User: The target is a Mss4-like protein from Saccharomycetales.

Target sequence: MSYLTYEEAKDFENAILRCPFEKCNARLIKLLPALLETKTVITGAPEMTRESTQFFKVNDVWDFDNIGVLRPAELKTELSVVGPLAKVERLLICSDCDRGPLGFAGFKDDSETDVKKLSYFLSCESVLYDKQ

Starting minibinder: LKLSDNATLYEFPIEDGKLLVFEIKSKLPPKDFIEKIVEAFKLKDRGTKYRSDPELGIRSVTYTDGPYKVEIIYFTSDDGILTIFAFIRKEN

Modelled complex:
Amino acid sequence: MSYLTYEEAKDFENAILRCPFEKCNARLIKLLPALLETKTVITGAPEMTRESTQFFKVNDVWDFDNIGVLRPAELKTELSVVGPLAKVERLLICSDCDRGPLGFAGFKDDSETDVKKLSYFLSCESVLYDKQ
Amino acid sequence: LKLSDNATLYEFPIEDGKLLVFEIKSKLPPKDFIEKIVEAFKLKDRGTKYRSDPELGIRSVTYTDGPYKVEIIYFTSDDGILTIFAFIRKEN
Repeated sequence: MSYLTYEEAKDFENAILRCPFEKCNARLIKLLPALLETKTVITGAPEMTRESTQFFKVNDVWDFDNIGVLRPAELKTELSVVGPLAKVERLLICSDCDRGPLGFAGFKDDSETDVKKLSYFLSCESVLYDKQ
Repeated sequence: LKLSDNATLYEFPIEDGKLLVFEIKSKLPPKDFIEKIVEAFKLKDRGTKYRSDPELGIRSVTYTDGPYKVEIIYFTSDDGILTIFAFIRKEN
């Protein structure tokens, strides 16, 4: 198999992150050194495709090659503090196969409503690694 | 709808909607113009999909907002002109 799991990868430099689902493997984002340096432990994240404790922070959604960003219907009444976020507002999915979740997004400030201020977190464990 | 003083807009009817074509000469990033289109159509960000083909230099963004689907495809040609196709269709 040419794609590695997070646990199998030994060298992340410039890997292509790919959708984990069979018959898809769409290119999600290139793991440039700046993105790799954002890796952080987040507890209490929404349930992801794989059990997830570590996430890359993507500051600009336009940095993704392929991603879907969805507002889950069930986010209506509860404050949800997850890592640096005051609340979770979005789930990330593969834009090709519509499966996931592969990550989440939200605001650092509970009063924030400007979608350009969303912070995006991509699960390290829920993607595959294509080392060129 | 006006995105820039240096923008030209063409409008074409299509089955179930319309196609808007913008040609823009600007140094601003393409995302700035895509965001203006989103704002002008008051898309509520119910679901957004981002795609790109790095080999062809083409990107697309799809918005689903209630009964409408807006697919935006864009690229910059060698002469520096940004072309944006915005397909606006009623979703069945």

Expert: Every structure and binding effect discussed here is a computational prediction, not a measurement.

User: The first round is Y50P, in binder strand 3. Y50 packs against target V61, W62, I67 and V69, and its backbone hydrogen-bonds to I67 and S95. What happens?

Expert: Predicted binding is far weaker than for the starting design, our reference, and no reliable pose emerges. Proline removes the aromatic ring and lacks the backbone NH used in strand pairing, so it probably disrupts both packing and hydrogen bonding.

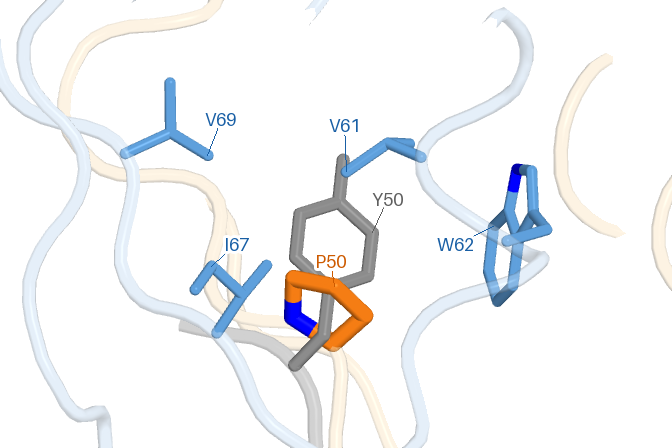
Y50P beside target V61, W62, I67 and V69, with the old side chain gray, the new one orange and target residues blue. Only one of the repeated predictions is pictured each time, with dashes for its possible hydrogen bonds; only those that persist from model to model count as bonds in the text.

User: What about V61W? The binder's V61, in strand 4, rests against target W62.

Expert: This is predicted to be very damaging. The complex cannot be modelled with confidence, perhaps because tryptophan is too large for the space valine fills.

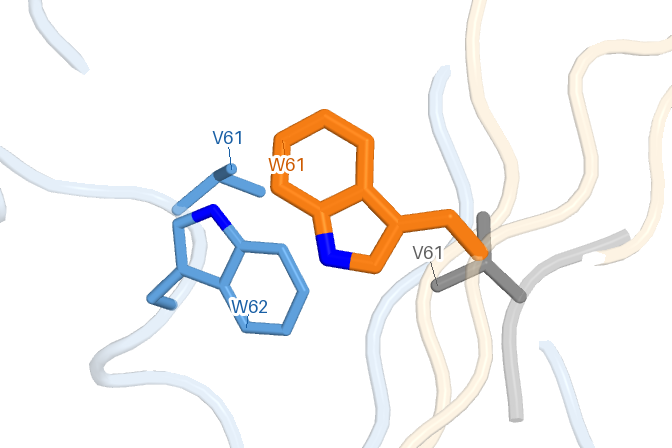
Binder edit V61W, shown with target V61 and W62.

User: In binder helix 1, K31 forms a salt bridge with target D60 and lies against W62. How does K31F do?

Expert: It scores below the reference. F31 still touches W62, but the salt bridge disappears. Binder R59 gains contact with W62, while I34 and E35 lose theirs and Y50 loses its bond to target S95. The missing charge and rearranged packing may both contribute.

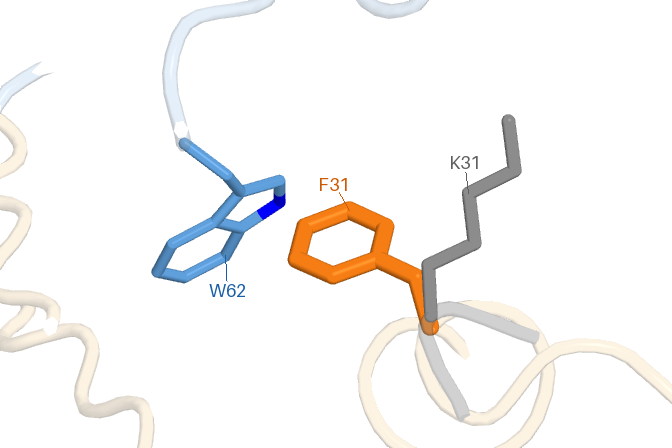
K31F near target W62, with the old binder overlaid on the new pose.

User: And R59F, in binder strand 4? The arginine hydrogen-bonds to the backbone of target F64.

Expert: Predicted affinity decreases. F59 makes no lasting contact with the target, and its inability to donate a side-chain hydrogen bond may be the reason.

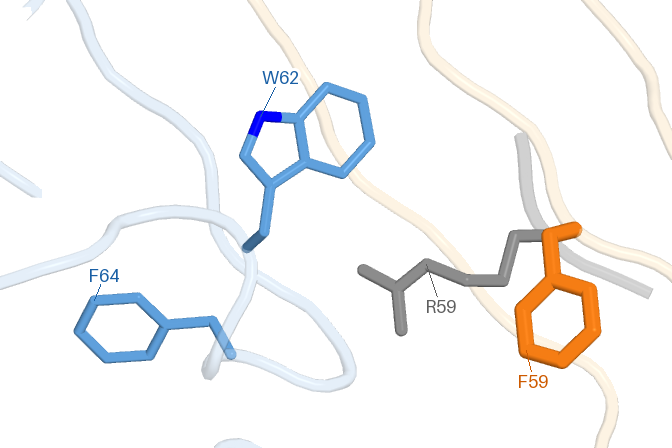
R59F with target W62 and F64.

User: R51, in binder strand 3, hydrogen-bonds to the backbone of target S95 and forms a salt bridge with D96. What does R51V do?

Expert: It weakens predicted binding sharply. Valine only grazes target D65, N66 and S95. A short, nonpolar side chain seems poorly matched to these polar, acidic loops.

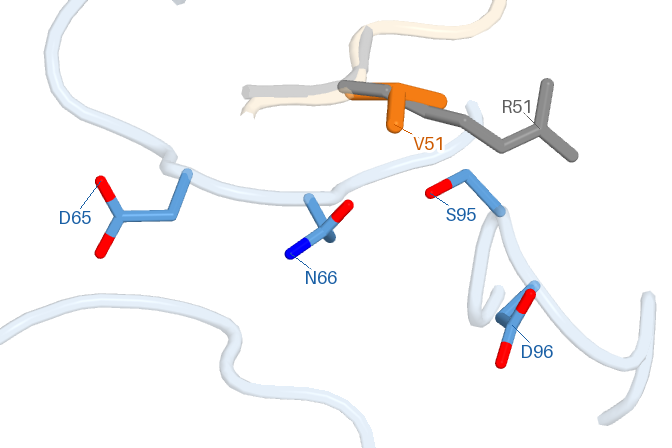
R51V among target D65, N66, S95 and D96.

User: Next is Y74I, in binder strand 5, where the tyrosine leans on target W62.

Expert: The edit is predicted to be harmful. I74 has no stable target contact, and binder E35, Y50 and R59 lose hydrogen bonds to target W62, S95 and F64, respectively. New contacts from E35 to target K116 and R59 to W62 apparently do not compensate. Isoleucine may lack the ring's reach.

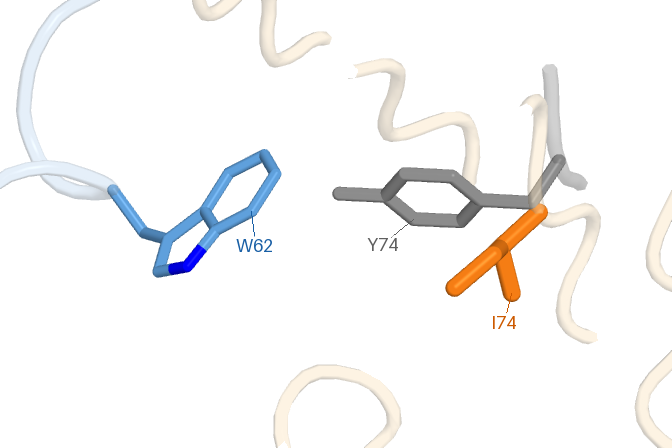
Y74I and target W62.

User: How about S52G, in binder strand 3? S52 sits against target D65 and bonds to its backbone through both main chain and side chain.

Expert: Predicted binding is stronger, and S52G becomes the reference. G52 keeps the backbone pairing with D65 and adds a backbone hydrogen bond to target N66, while binder P54 now meets target R27. Glycine's small size and flexibility probably let the strand settle more favorably.

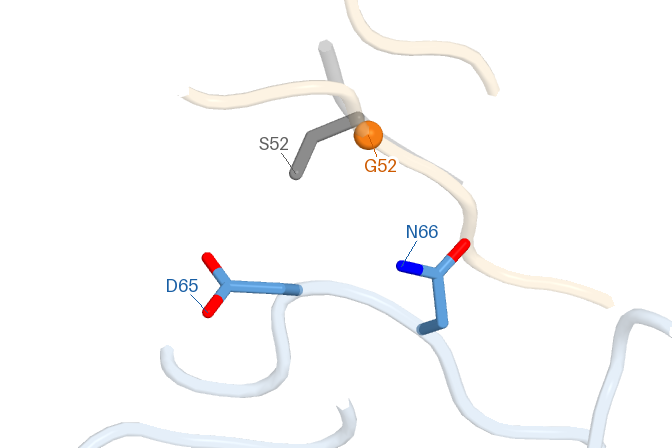
S52G alongside target D65 and N66.

User: In this reference, binder loop residue R46 contacts target V115. What is the effect of R46A?

Expert: It is predicted to be harmless, with no clear gain, so the reference stays. Alanine still touches V115, suggesting that arginine's length and charge add little here.

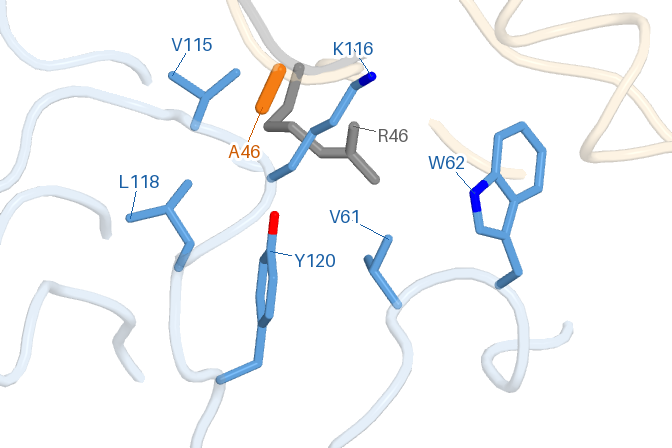
R46A with target V61, W62, V115, K116, L118 and Y120.

User: What about K31W? The binder's lysine still pairs with target D60 and touches W62.

Expert: Predicted affinity decreases greatly. W31 contacts target W62 and K116 but cannot form the salt bridge. Binder I34 and E35 lose W62, R59 gains it, and E35 replaces E39 as the partner of K116. As with phenylalanine, a bulky neutral ring seems to sacrifice the charge pair and disturb its neighbors.

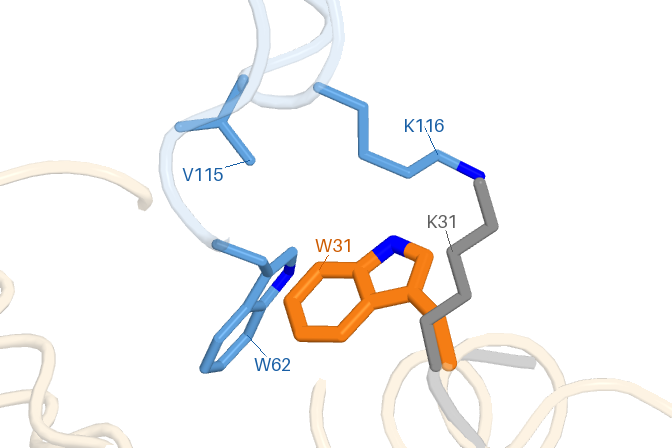
K31W near target W62, V115 and K116, with the old binder superposed on the new pose.

User: R59M replaces the binder arginine that bonds to the backbone of target F64. How does it fare?

Expert: It scores far below the reference. Methionine is long and flexible but finds no persistent target contact. The lost hydrogen bond may matter, though the contacts do not explain why the penalty exceeds phenylalanine's.

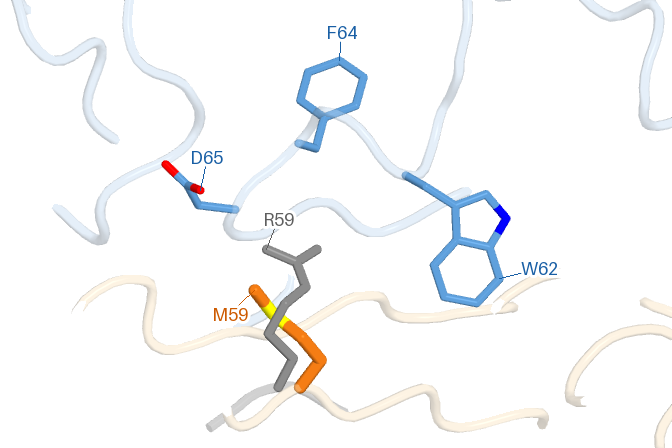
R59M beside target W62, F64 and D65.

User: Binder E39, in helix 1, forms a salt bridge with target K116. What happens with E39Q?

Expert: Predicted binding is essentially unchanged, and the edit is not kept. Q39 only brushes K116, but binder E35 takes over the salt bridge, which may offset the loss.

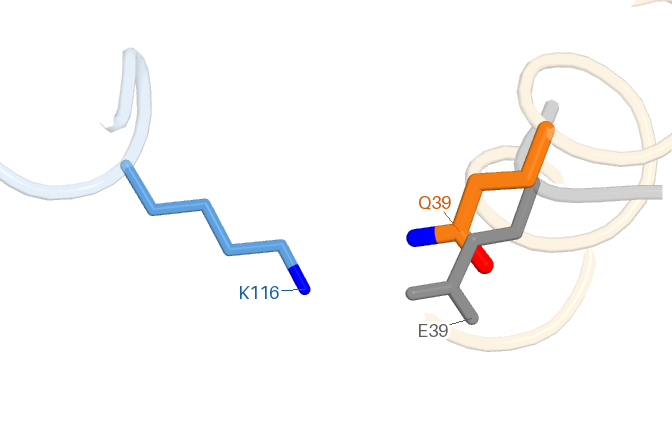
E39Q and target K116.

User: Then P54F, in a binder loop. The proline lies against target R27 and D65.

Expert: This one is predicted to be damaging. F54 keeps R27 but loses D65. The large ring may fit poorly between them, or the loop may miss proline's rigidity.

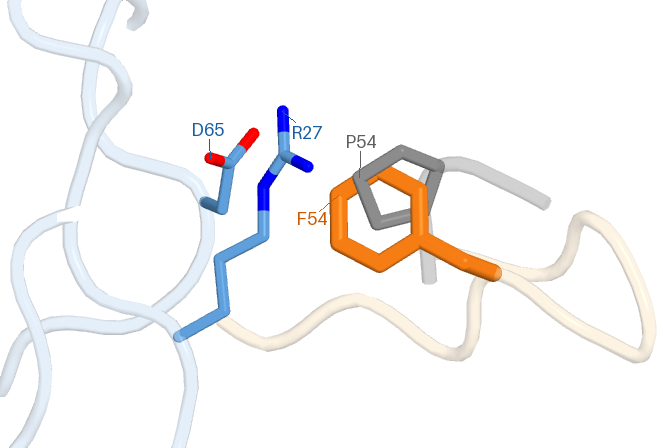
P54F with target R27 and D65.

User: What does Y74E do to the binder position that packs against target W62?

Expert: Predicted binding becomes much weaker, with no trustworthy pose. Glutamate removes the ring and puts a charge in a likely nonpolar setting, which could upset the interface or the binder's own fold.

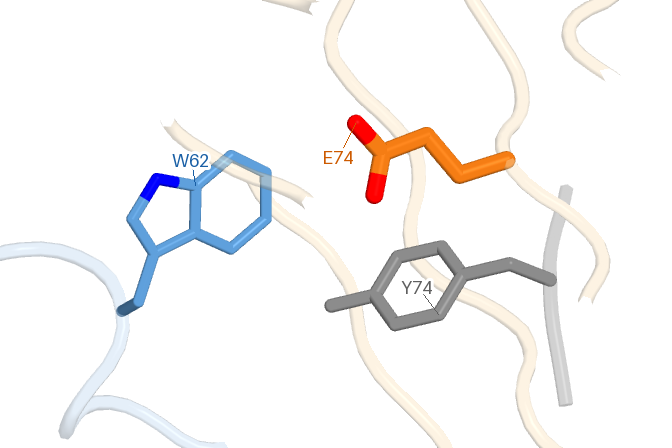
Y74E next to target W62.

User: And Y74L, replacing that same tyrosine against target W62?

Expert: Leucine scores below the reference and makes no consistent target contact. Binder R59 gains W62, but E35 loses its hydrogen bond to it, E39 loses target K116, and P54 loses target R27. Together with isoleucine, this suggests that hydrophobicity alone cannot replace tyrosine's shape.

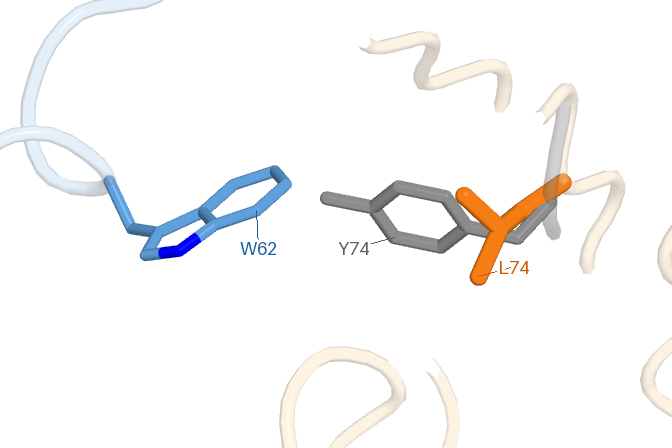
Y74L shown with target W62.

User: How does P54V compare? Binder P54 touches target R27 and D65.

Expert: It is predicted to be tolerated, without displacing the reference. Valine keeps both contacts, so compact size probably matters more here than proline's rigidity.

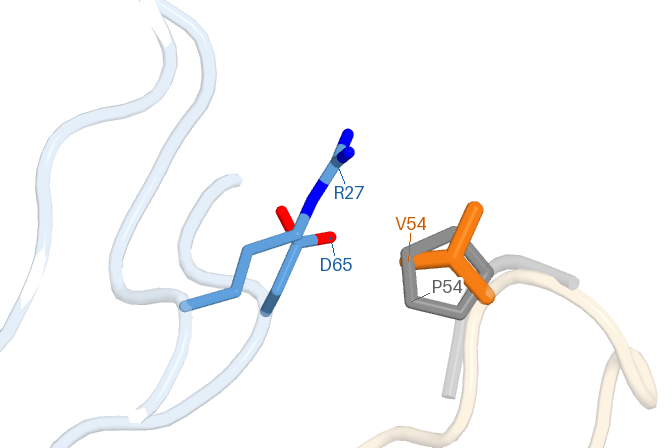
P54V near target R27 and D65.

User: T48, in binder strand 3, pairs backbone to backbone with target V69. What about T48I?

Expert: Predicted affinity holds about level, and T48 stays. The pairing survives, plausibly because both residues are beta-branched and suit a strand. Elsewhere, binder R46 gains target R71, E35 replaces E39 at target K116, and binder V61 loses target W62.

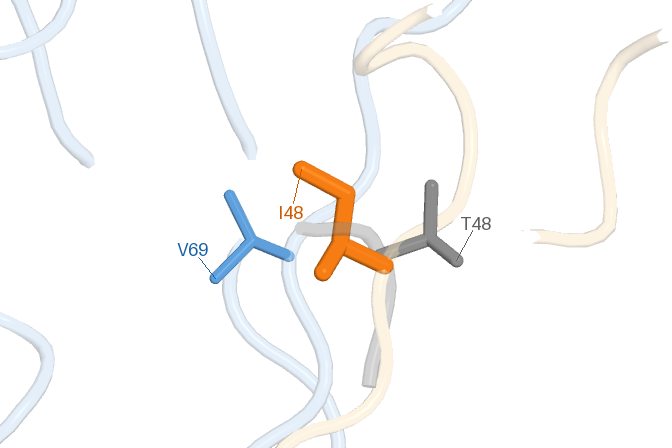
T48I alongside target V69.

User: The binder's own D65, in a loop, has only a marginal contact with target R71. What follows from D65Y?

Expert: Predicted binding is weaker. Y65 has no sustained target contact, and binder E39 loses its salt bridge to target K116. The contacts explain little, though aspartate might support the loop's shape or attract R71 from a distance.

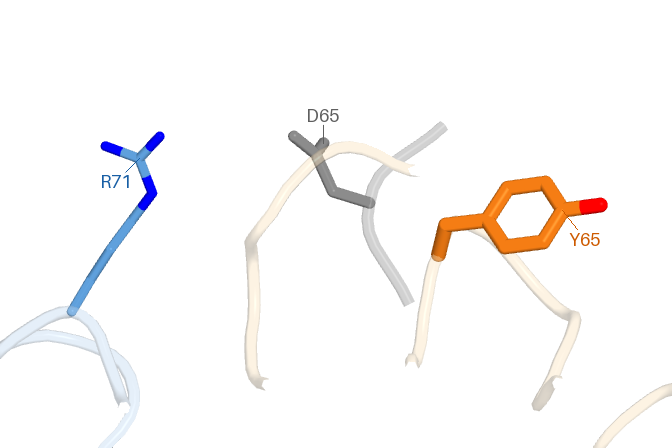
Binder edit D65Y with target R71.

User: What about R59Y, again at the binder arginine that bonds to the backbone of target F64?

Expert: The edit is predicted to be harmless, though the reference keeps arginine. Like phenylalanine and methionine, tyrosine makes no durable target contact, so the F64 bond cannot be essential. Polar character may be what arginine and tyrosine share, but the contacts leave the difference unexplained.

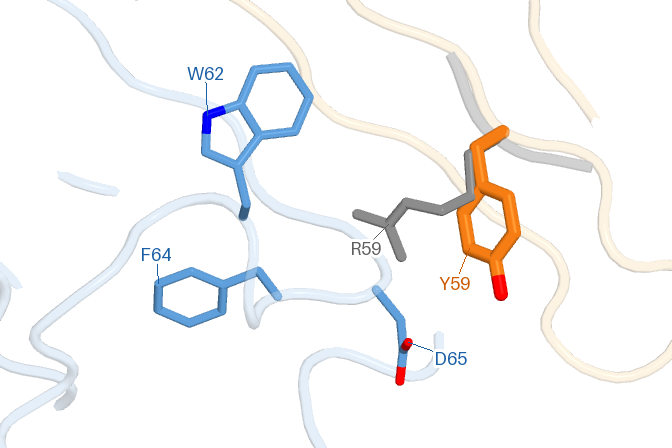
R59Y near target W62, F64 and D65.

User: Binder G47, in strand 3, only skims target V69. How does G47N do?

Expert: It is predicted to be advantageous and becomes the reference. N47 packs against target L70 and hydrogen-bonds to the backbone of R71, while binder K44 gains target V115. Binder D45 loses a salt bridge to R71, and binder V61 and Y74 lose contact with target W62. The new anchor at this end of the strand apparently outweighs those losses.

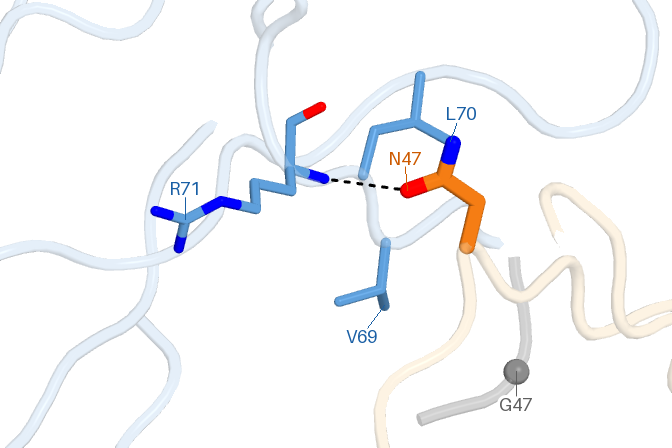
G47N with target V69, L70 and R71, the old binder overlaid on the new pose.

User: Which design is best overall?

Expert: The one carrying S52G+G47N. Its predicted binding is far stronger than the starting design's, and its interface is modelled with confidence.

Final sequence: LKLSDNATLYEFPIEDGKLLVFEIKSKLPPKDFIEKIVEAFKLKDRNTKYRGDPELGIRSVTYTDGPYKVEIIYFTSDDGILTIFAFIRKEN

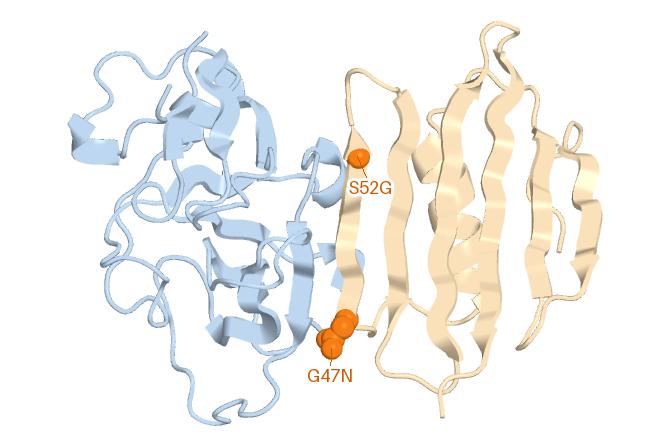
The final complex, with the target pale blue, the binder pale orange and side chains that differ from the start as orange spheres.

User: So what does this target want from a binder?

Expert: The predictions favor a binder strand that pairs with the target's backbone at D65, I67 and V69. Along it, they favor asparagine at 47 to reach target L70 and R71, a strand-friendly residue at 48, tyrosine at 50 against the target's hydrophobic patch, arginine at 51 by the S95 loop, and glycine at 52. Binder K49 adds a salt bridge to target D98, though it is untested.

Target W62 is the other focus, met by binder K31, I34, E35 and Y50, with K31 also pairing with target D60. Binder V61 and Y74 look worth keeping even though they no longer touch W62, possibly because they support the fold. Binder position 54 suits a compact residue, and 59 accepts arginine or tyrosine, while R46 and E39 appear replaceable.

On the binder, the predictions argue against proline at 50, bulky rings at 31, 54, 61 and 65, a short nonpolar side chain at 51, purely hydrophobic ones at 59, and aliphatic or acidic replacements for Y74.